User: What surface does this minibinder cover on its target, a VRR-NUC domain-containing protein?

Target: MIPKYENTLAYAKATGQVPLEDHEMMYFADWLRVNKIPFTHVANERVASVQYKKKLKAMGTSAGFPDMLVFLPSKIVFVEMKRAKKSLSRVSDEQEDWVDTINCYGYANAKVCYGSGEAIDFIKSELGRTR

Starting binder: MSLREMYYRASDLLVEAFEAGGRGLREAMAALADGLAEAVAQGDEEWMNKLTFLLKWAVKRMTDSQFEQFLEILQKKIGRRWEEAARQ

The predicted pose of the binder on its target:
């Protein structure tokens, strides 16, 4: 869903409210699409097939795993999106642990991003470093 | 192979590998990476989400070393597709 406003800053200016995390995620996803940068978004959906529920047991996922995977030419970048105002968001221990673990790898990088602008800047920076 | 077929193939191989104590896990990880890379290339958000959820399930059962290996496999498959798309 494309937000009604040009960007999350325009939303905040027009409404006097800090954009919700979902708005930041949608704006960032749209930016990735416009720039033809492939990505996947981890939904809270369960695996769809009833016959595969038994095979996957519990149907559980890892707590704190980042919300988005962005596929750059030389690395996979993981983004944990939060609202732009830090006082309105919480980063769990599990989320921090995942970011720290991923940043130890040679083919990946991860960051908690406060707003889509920070996420976009992160991707631009990582693109400048992928040779 | 369809994205649905790739999903179920990866799911079956992952379950078998984890039940076998990790034997065959590299093949299973390659199958998951194939599905993810193909779903991303097609822009199929439904199957991208399903394959990513399967990854979240699998990651819970991987060691850090196994997950790092998966990321290397996945990056190489996506990077190859990225380079091919850029040449067209």
């Amino acid at each position: 869903m494309i937000p009604k406003y040009e960007n999350t800053l325009a939303y905040a200016k027009a409404t006097g409210q800090v954009p919700l995390e979902d708005h930041e995620m949608m704006y960032f996803a749209d930016w990735l699409r416009v720039n033809k940068i492939p990505f996947t978004h981890v939904a809270n959906e369960r695996v769809a097939s009833v016959q595969y529920k038994k095979k996957l047991k519990a149907m559980g996922t890892s707590a704190g795993f980042p919300d988005m995977l962005v596929f750059l030419p030389s690395k996979i970048v993981f983004v944990e999106m939060k609202r732009a105002k830090k006082s309105l968001s919480r980063v769990s221990d599990e989320q921090e642990d995942w970011v720290d673990t991923i940043n130890c790898y040679g083919y990946a990088n991860a960051k908690v991003c406060y707003g889509s602008g920070e996420a976009i800047d992160f991707i631009k920076s990582e693109l400048g470093r992928t040779r | 192979m369809s994205l649905r077929e790739m999903y179920y193939r990866a799911s079956d191989l992952l379950v078998e590998a984890f039940e076998a104590g990790g034997r065959g896990l590299r093949e299973a990880m390659a199958a998951l990476a194939d599905g993810l890379a193909e779903a991303v290339a097609q822009g199929d958000e439904e199957w991208m989400n399903k394959l990513t959820f399967l990854l979240k399930w699998a990651v819970k059962r991987m060691t850090d070393s196994q997950f790092e290996q998966f990321l290397e496999i996945l990056q190489k498959k996506i990077g190859r597709r990225w380079e091919e798309a850029a040449r067209q």

Advisor: It covers a largely hydrophobic surface of strands and loops, with neighbouring helices. Binder helix 4 lies against target I76, F78, Y105 and Y107, helix 3 crosses target T40, V42 and F65, and helix 1 meets target Y52 and K55. All structures and binding effects here are computed, not measured.

User: Taking the start as the running best, what happens with binder mutations L to F at position 71 and K to I at position 76?

Advisor: Predicted affinity falls. Binder F71 keeps the leucine's partners and adds target Y107, but binder Q75 loses its hydrogen bond to the target P73 backbone. The larger ring may shift helix 4, although the mutation at 76, a position with little target contact, could also contribute.

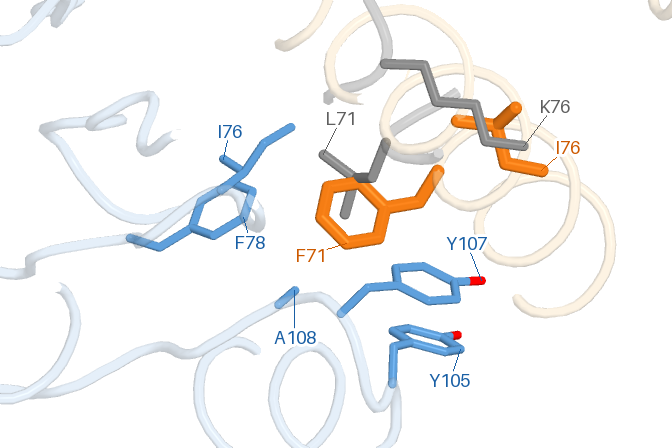
L to F at position 71 and K to I at position 76, with old side chains gray, new ones orange, and target residues including I76, F78 and Y107 blue. Only one of the repeated predictions is pictured each time, with dashes for its possible hydrogen bonds; the text goes by what most predictions agree on, which may be fewer bonds.

User: What about D to N at position 12 and D to M at position 64?

Advisor: Predicted affinity is about the same. Binder M64 keeps the backbone hydrogen bond to target Y105 and adds packing against target W98 and T101, while position 12 loses only a marginal contact. The start remains the running best.

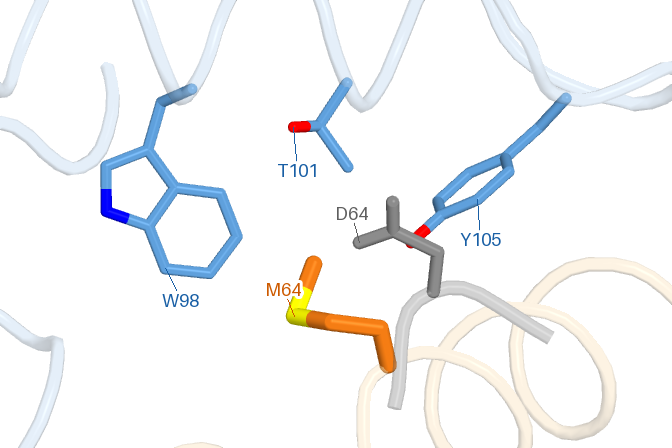
D to M at position 64, beside target W98, T101 and Y105.

User: And E to A at position 72 with L to R at position 74?

Advisor: This variant is a far poorer predicted binder. It cannot be placed reliably on the target, so its contacts are unknown. Binder E72 normally hydrogen-bonds to target Y107, and binder L74 rests on target I76. Removing that bond or putting a charge against a hydrophobic strand could each be costly.

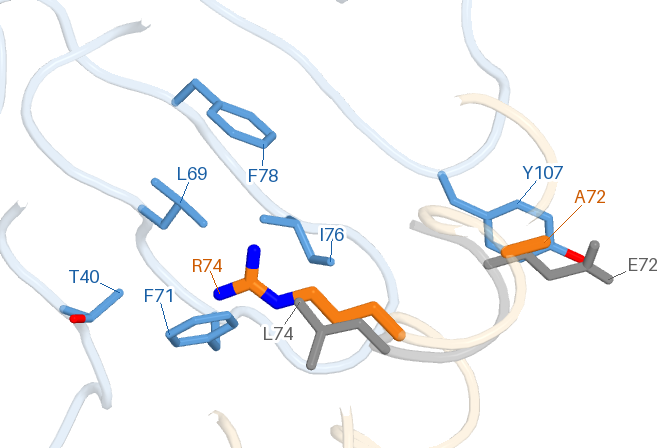
L to R at position 74 and E to A at position 72, overlaid on the starting pose near target F71, I76 and Y107.

User: How about V to L at position 40 and V to M at position 59?

Advisor: The pair is predicted to bind more weakly. Binder L40 keeps target F71 but loses target P38. Binder M59 still meets target F65 and W98, yet binder F67 loses its own contact with F65, suggesting that the larger side chains disturb nearby packing.

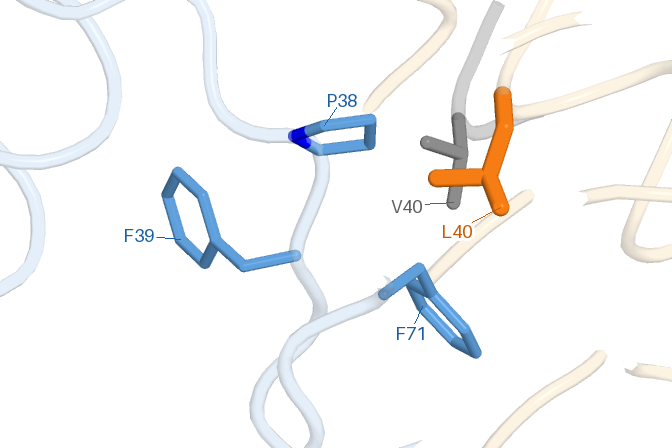
V to L at position 40, beside target P38, F39 and F71.

User: What do K to L at position 60 and K to Y at position 76 do?

Advisor: They leave predicted affinity essentially unchanged. Binder position 60 trades a backbone hydrogen bond to target S62 for packing against target T61 and S62, perhaps an even exchange. Binder Y76 finds no lasting partner.

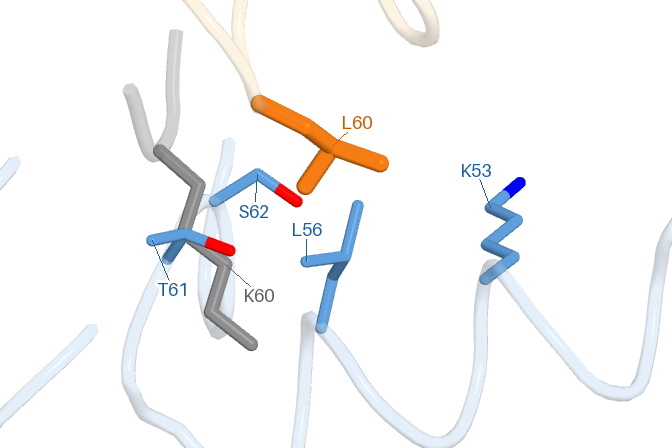
K to L at position 60, near target T61 and S62.

User: And E to L at position 45 with D to Y at position 64?

Advisor: Predicted affinity falls. Binder L45 cannot form the glutamate's salt bridge with target R33, while binder Y64 gains the same partners that methionine does there, target W98 and T101. Either the lost charge or the bulky ring might be responsible.

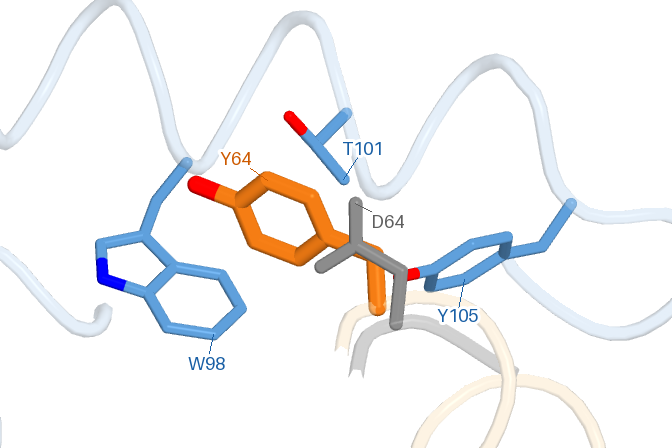
D to Y at position 64, beside target W98, T101 and Y105.

User: What about E to D at position 45 and N to L at position 49?

Advisor: Predicted binding is about level. The shorter binder D45 loses the salt bridge with target R33, while binder L49 settles against target A43 and V47, where the asparagine makes only glancing contacts nearby. These effects may cancel, or both may be small.

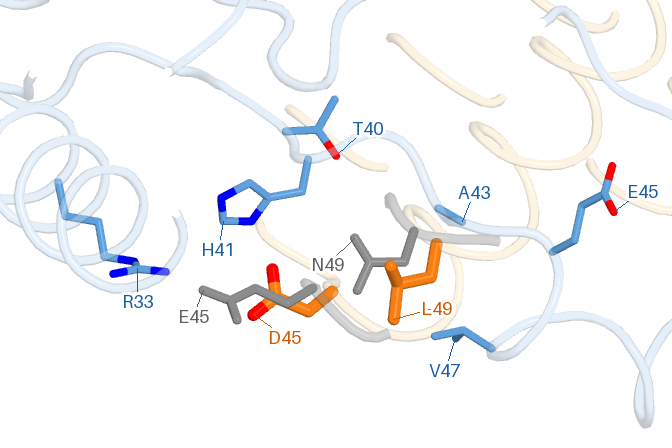
E to D at position 45 and N to L at position 49, with target R33, A43 and V47.

User: How do Y to F at position 7 and L to G at position 74 fare?

Advisor: They make a poorer predicted binder. Position 7 has little target contact either way, but binder G74 hardly reaches target I76. Glycine removes the leucine's packing surface and tends to destabilize helices, making it the likelier cause.

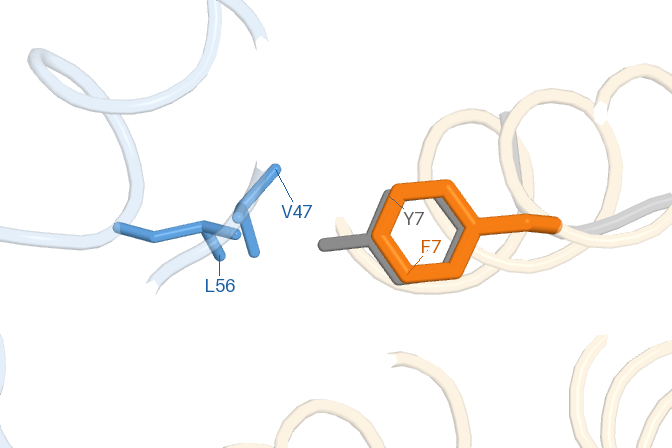
Y to F at position 7, near target V47 and L56.

User: And Y to W at position 8 with G to A at position 79?

Advisor: Predicted affinity rises, and this variant becomes the running best. The contacts do not readily explain it: binder W8 loses the tyrosine's packing against target Y52, and position 79 still only grazes target P73. Elsewhere, binder L36 gains target F71. Alanine may steady helix 4, but neither mutation is tested alone.

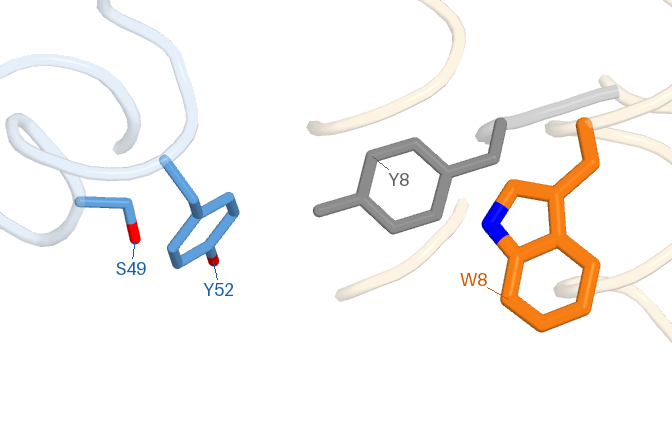
Y to W at position 8, near target S49 and Y52.

User: On that background, what about W to F at position 57 and Q to M at position 75?

Advisor: The variant is predicted to bind more tightly, and both mutations carry forward. Binder F57 keeps target L56 and exchanges target M59 for Y52, G60 and T61. Binder M75 gives up a hydrogen bond to the target P73 backbone but lies along target S74, K75 and Y107. The smaller ring and flexible nonpolar chain may fit these surfaces better. Binder D12 also gains a salt bridge with target K53.

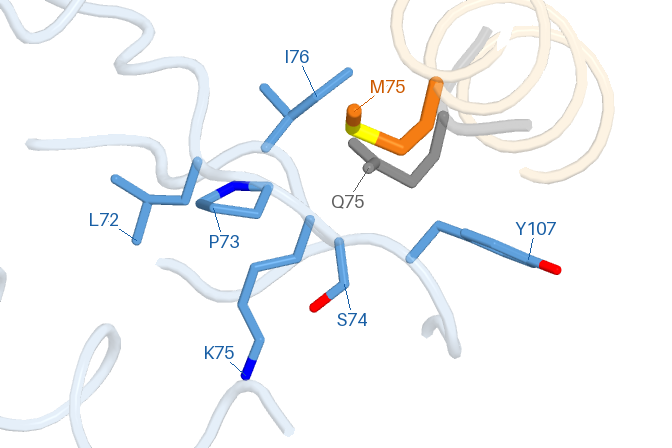
Q to M at position 75, beside target P73, S74, K75 and Y107.

User: What follows from V to I at position 40 and F to L at position 53?

Advisor: Predicted affinity hardly moves. Binder I40 retains target P38 and F71. Binder L53 loses the ring's packing along the target loop from N44 to Y52, though new contacts elsewhere, such as binder Y7 against target Y52, may compensate.

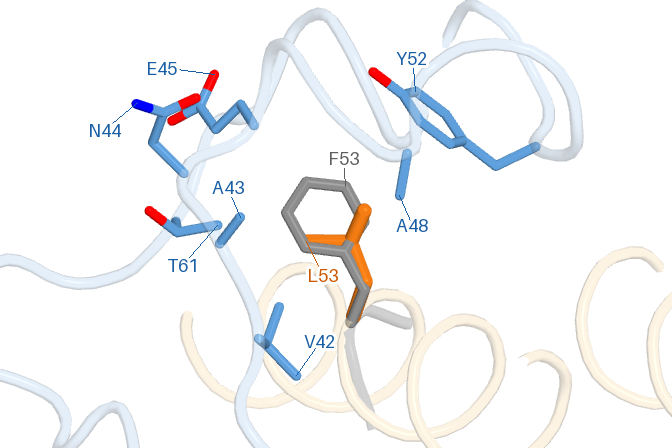
F to L at position 53, near target N44, E45, A48 and Y52.

User: And F to I at position 18 with L to R at position 74?

Advisor: Predicted affinity falls sharply. Binder I18 still touches target M59, but binder R74 loses target I76, and the salt bridge from binder D12 disappears. Both variants containing this arginine fare very poorly, which suggests that charge is unwelcome at this hydrophobic spot.

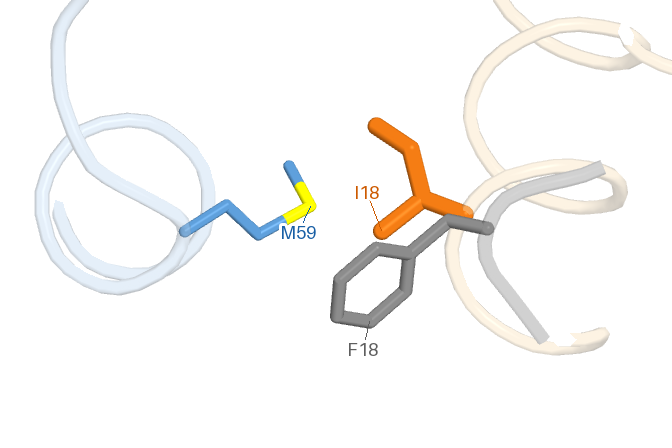
F to I at position 18, beside target M59.

User: How about Y to Q at position 7 and E to D at position 19?

Advisor: This is a comparable predicted binder. Binder Q7 loses the tyrosine's hydrogen bond to the target Q51 backbone, while binder D19 preserves the salt bridge with target K55. That hydrogen bond therefore seems dispensable.

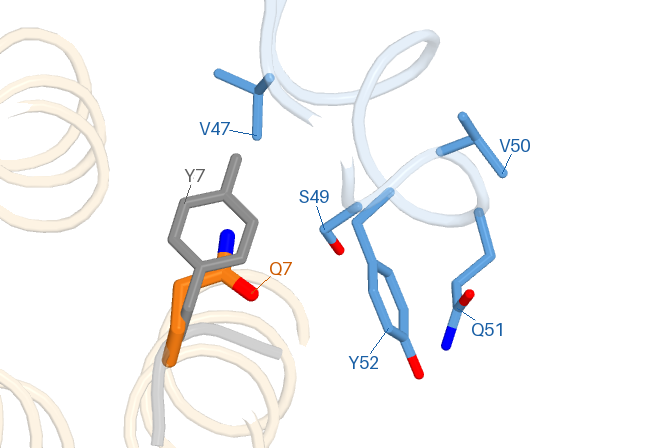
Y to Q at position 7, near target V50, Q51 and Y52.

User: What about N to W at position 49 and R to A at position 61?

Advisor: The result is a better predicted binder and the new running best. Where the asparagine hydrogen-bonds to target T40 and H41, binder W49 has a backbone bond to T40 and spreads over target H41, A43, V47 and V50. Binder A61 gives up the arginine's contact with target M59. The broad ring plausibly suits this mostly nonpolar patch, though the alanine may contribute too.

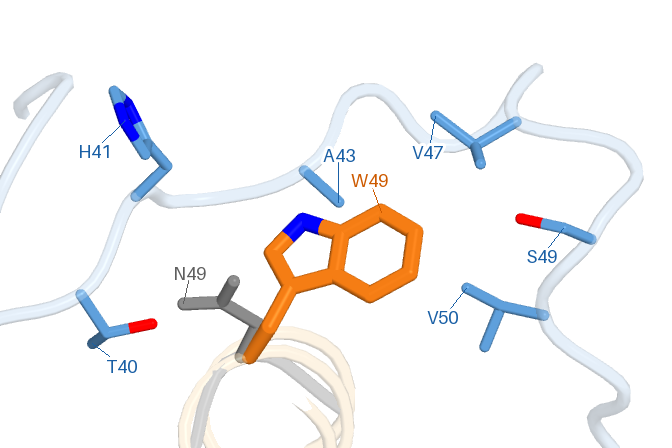
N to W at position 49, beside target H41, A43, V47 and V50.

User: And Y to I at position 7 with V to F at position 15?

Advisor: That variant is predicted to bind more weakly. Binder I7 loses the hydrogen bond to target Q51. Binder F15 gains target Y52 and M59 but loses target K53, whose salt bridge with binder D12 also breaks. Since glutamine at 7 is tolerated, the bulk at 15 is the likelier problem.

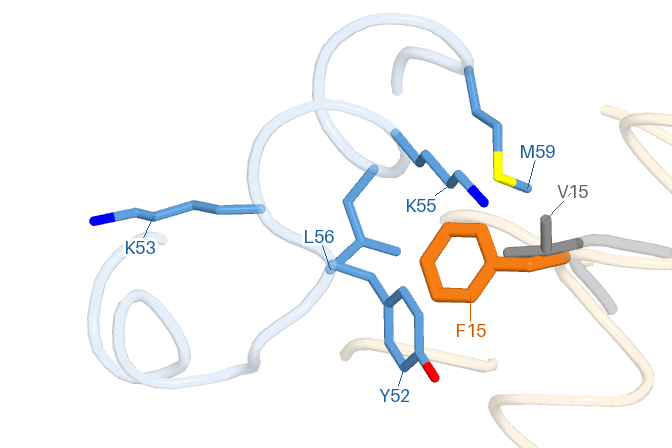
V to F at position 15, among target Y52, K53, K55, L56 and M59.

User: What happens with F to W at position 57 and M to Q at position 75?

Advisor: Predicted affinity falls on restoring these starting residues. Binder W57 touches target L56 and M59 but loses target Y52, G60 and T61. Binder Q75 hydrogen-bonds to the target backbone at L72 and P73 but loses target I76. This supports the phenylalanine and methionine as a pair, without separating them.

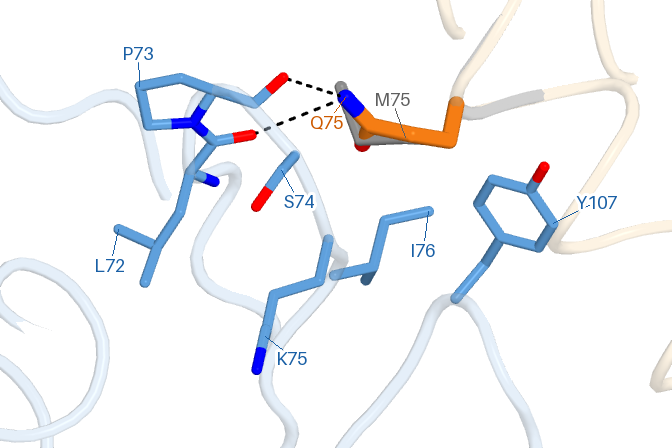
M to Q at position 75, beside target L72, P73, I76 and Y107.

User: How do E to D at position 45 and F to Y at position 53 compare?

Advisor: Predicted affinity holds steady. Binder Y53 covers much the same loop as phenylalanine, exchanging target V50 for A48. Binder D45 again loses target R33 without an evident cost, so that salt bridge appears optional.

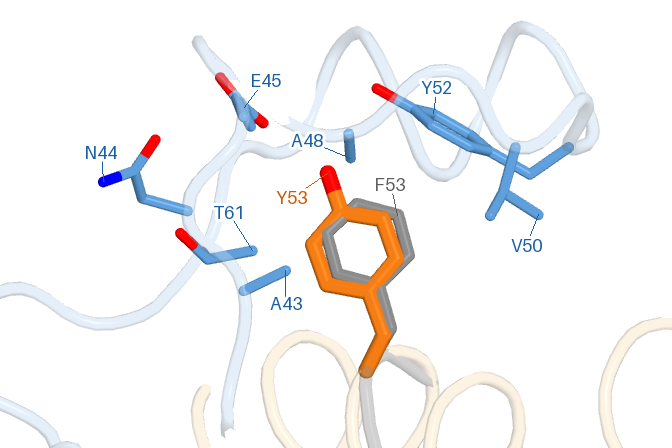
F to Y at position 53, near target A43, E45, A48 and Y52.

User: And K to R at position 60 with L to H at position 74?

Advisor: Together they give a poorer predicted binder. Binder R60 adds a hydrogen bond to the target G60 backbone, and binder H74 touches target F71 as well as I76, while binder W49 rearranges its contacts. Those gains do not explain the decline, but a polar histidine may suit the hydrophobic strands less well than leucine.

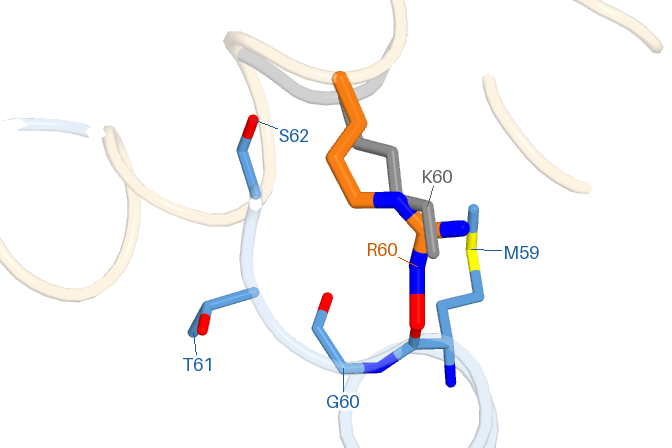
K to R at position 60, beside target M59, G60, T61 and S62.

User: What about F to Y at position 18 and M to L at position 75?

Advisor: There is little change in predicted affinity, so the running best stays. Binder Y18 keeps target M59 but loses target L56. Binder L75 has the same partners as methionine, suggesting that either nonpolar chain serves.

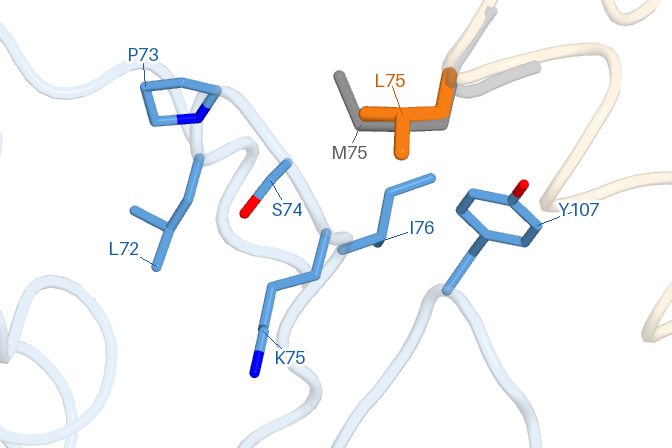
M to L at position 75, beside target S74, K75, I76 and Y107.

User: Which design is best overall?

Advisor: It combines Y to W at position 8, N to W at position 49, W to F at position 57, R to A at position 61, Q to M at position 75 and G to A at position 79. It is a far better predicted binder than the start, with a confidently modelled interface.

Its sequence is: MSLREMYWRASDLLVEAFEAGGRGLREAMAALADGLAEAVAQGDEEWMWKLTFLLKFAVKAMTDSQFEQFLEILMKKIARRWEEAARQ

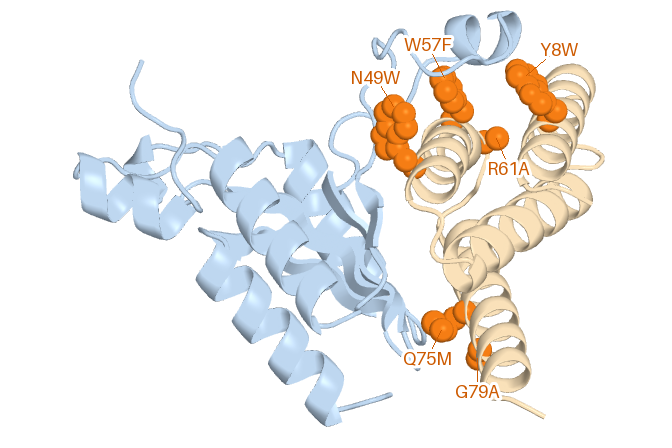
The whole final complex, with the target pale blue, the binder pale orange and side chains that differ from the start as orange spheres.

User: What does this target want from a binder?

Advisor: The predictions favor well-fitted hydrophobic packing from helices 3 and 4. Binder F67, L71, L74 and M75 cover the patch around target I76, F78, Y105 and Y107, with leucine preferred at 74 and methionine or leucine at 75. On helix 3, they favor tryptophan at 49 against target A43, V47 and V50, and phenylalanine at 57 against target Y52 and L56. Helix 1 adds a compact valine at 15 and acidic residues facing target K53 and K55.

The predictions disfavor arginine at binder position 74 most strongly, and also glycine or histidine there. Extra bulk at binder positions 15 and 71, or at 40 and 59 together, looks unfavorable even when it adds contacts. Because the mutations come in pairs, each single-position preference remains an inference.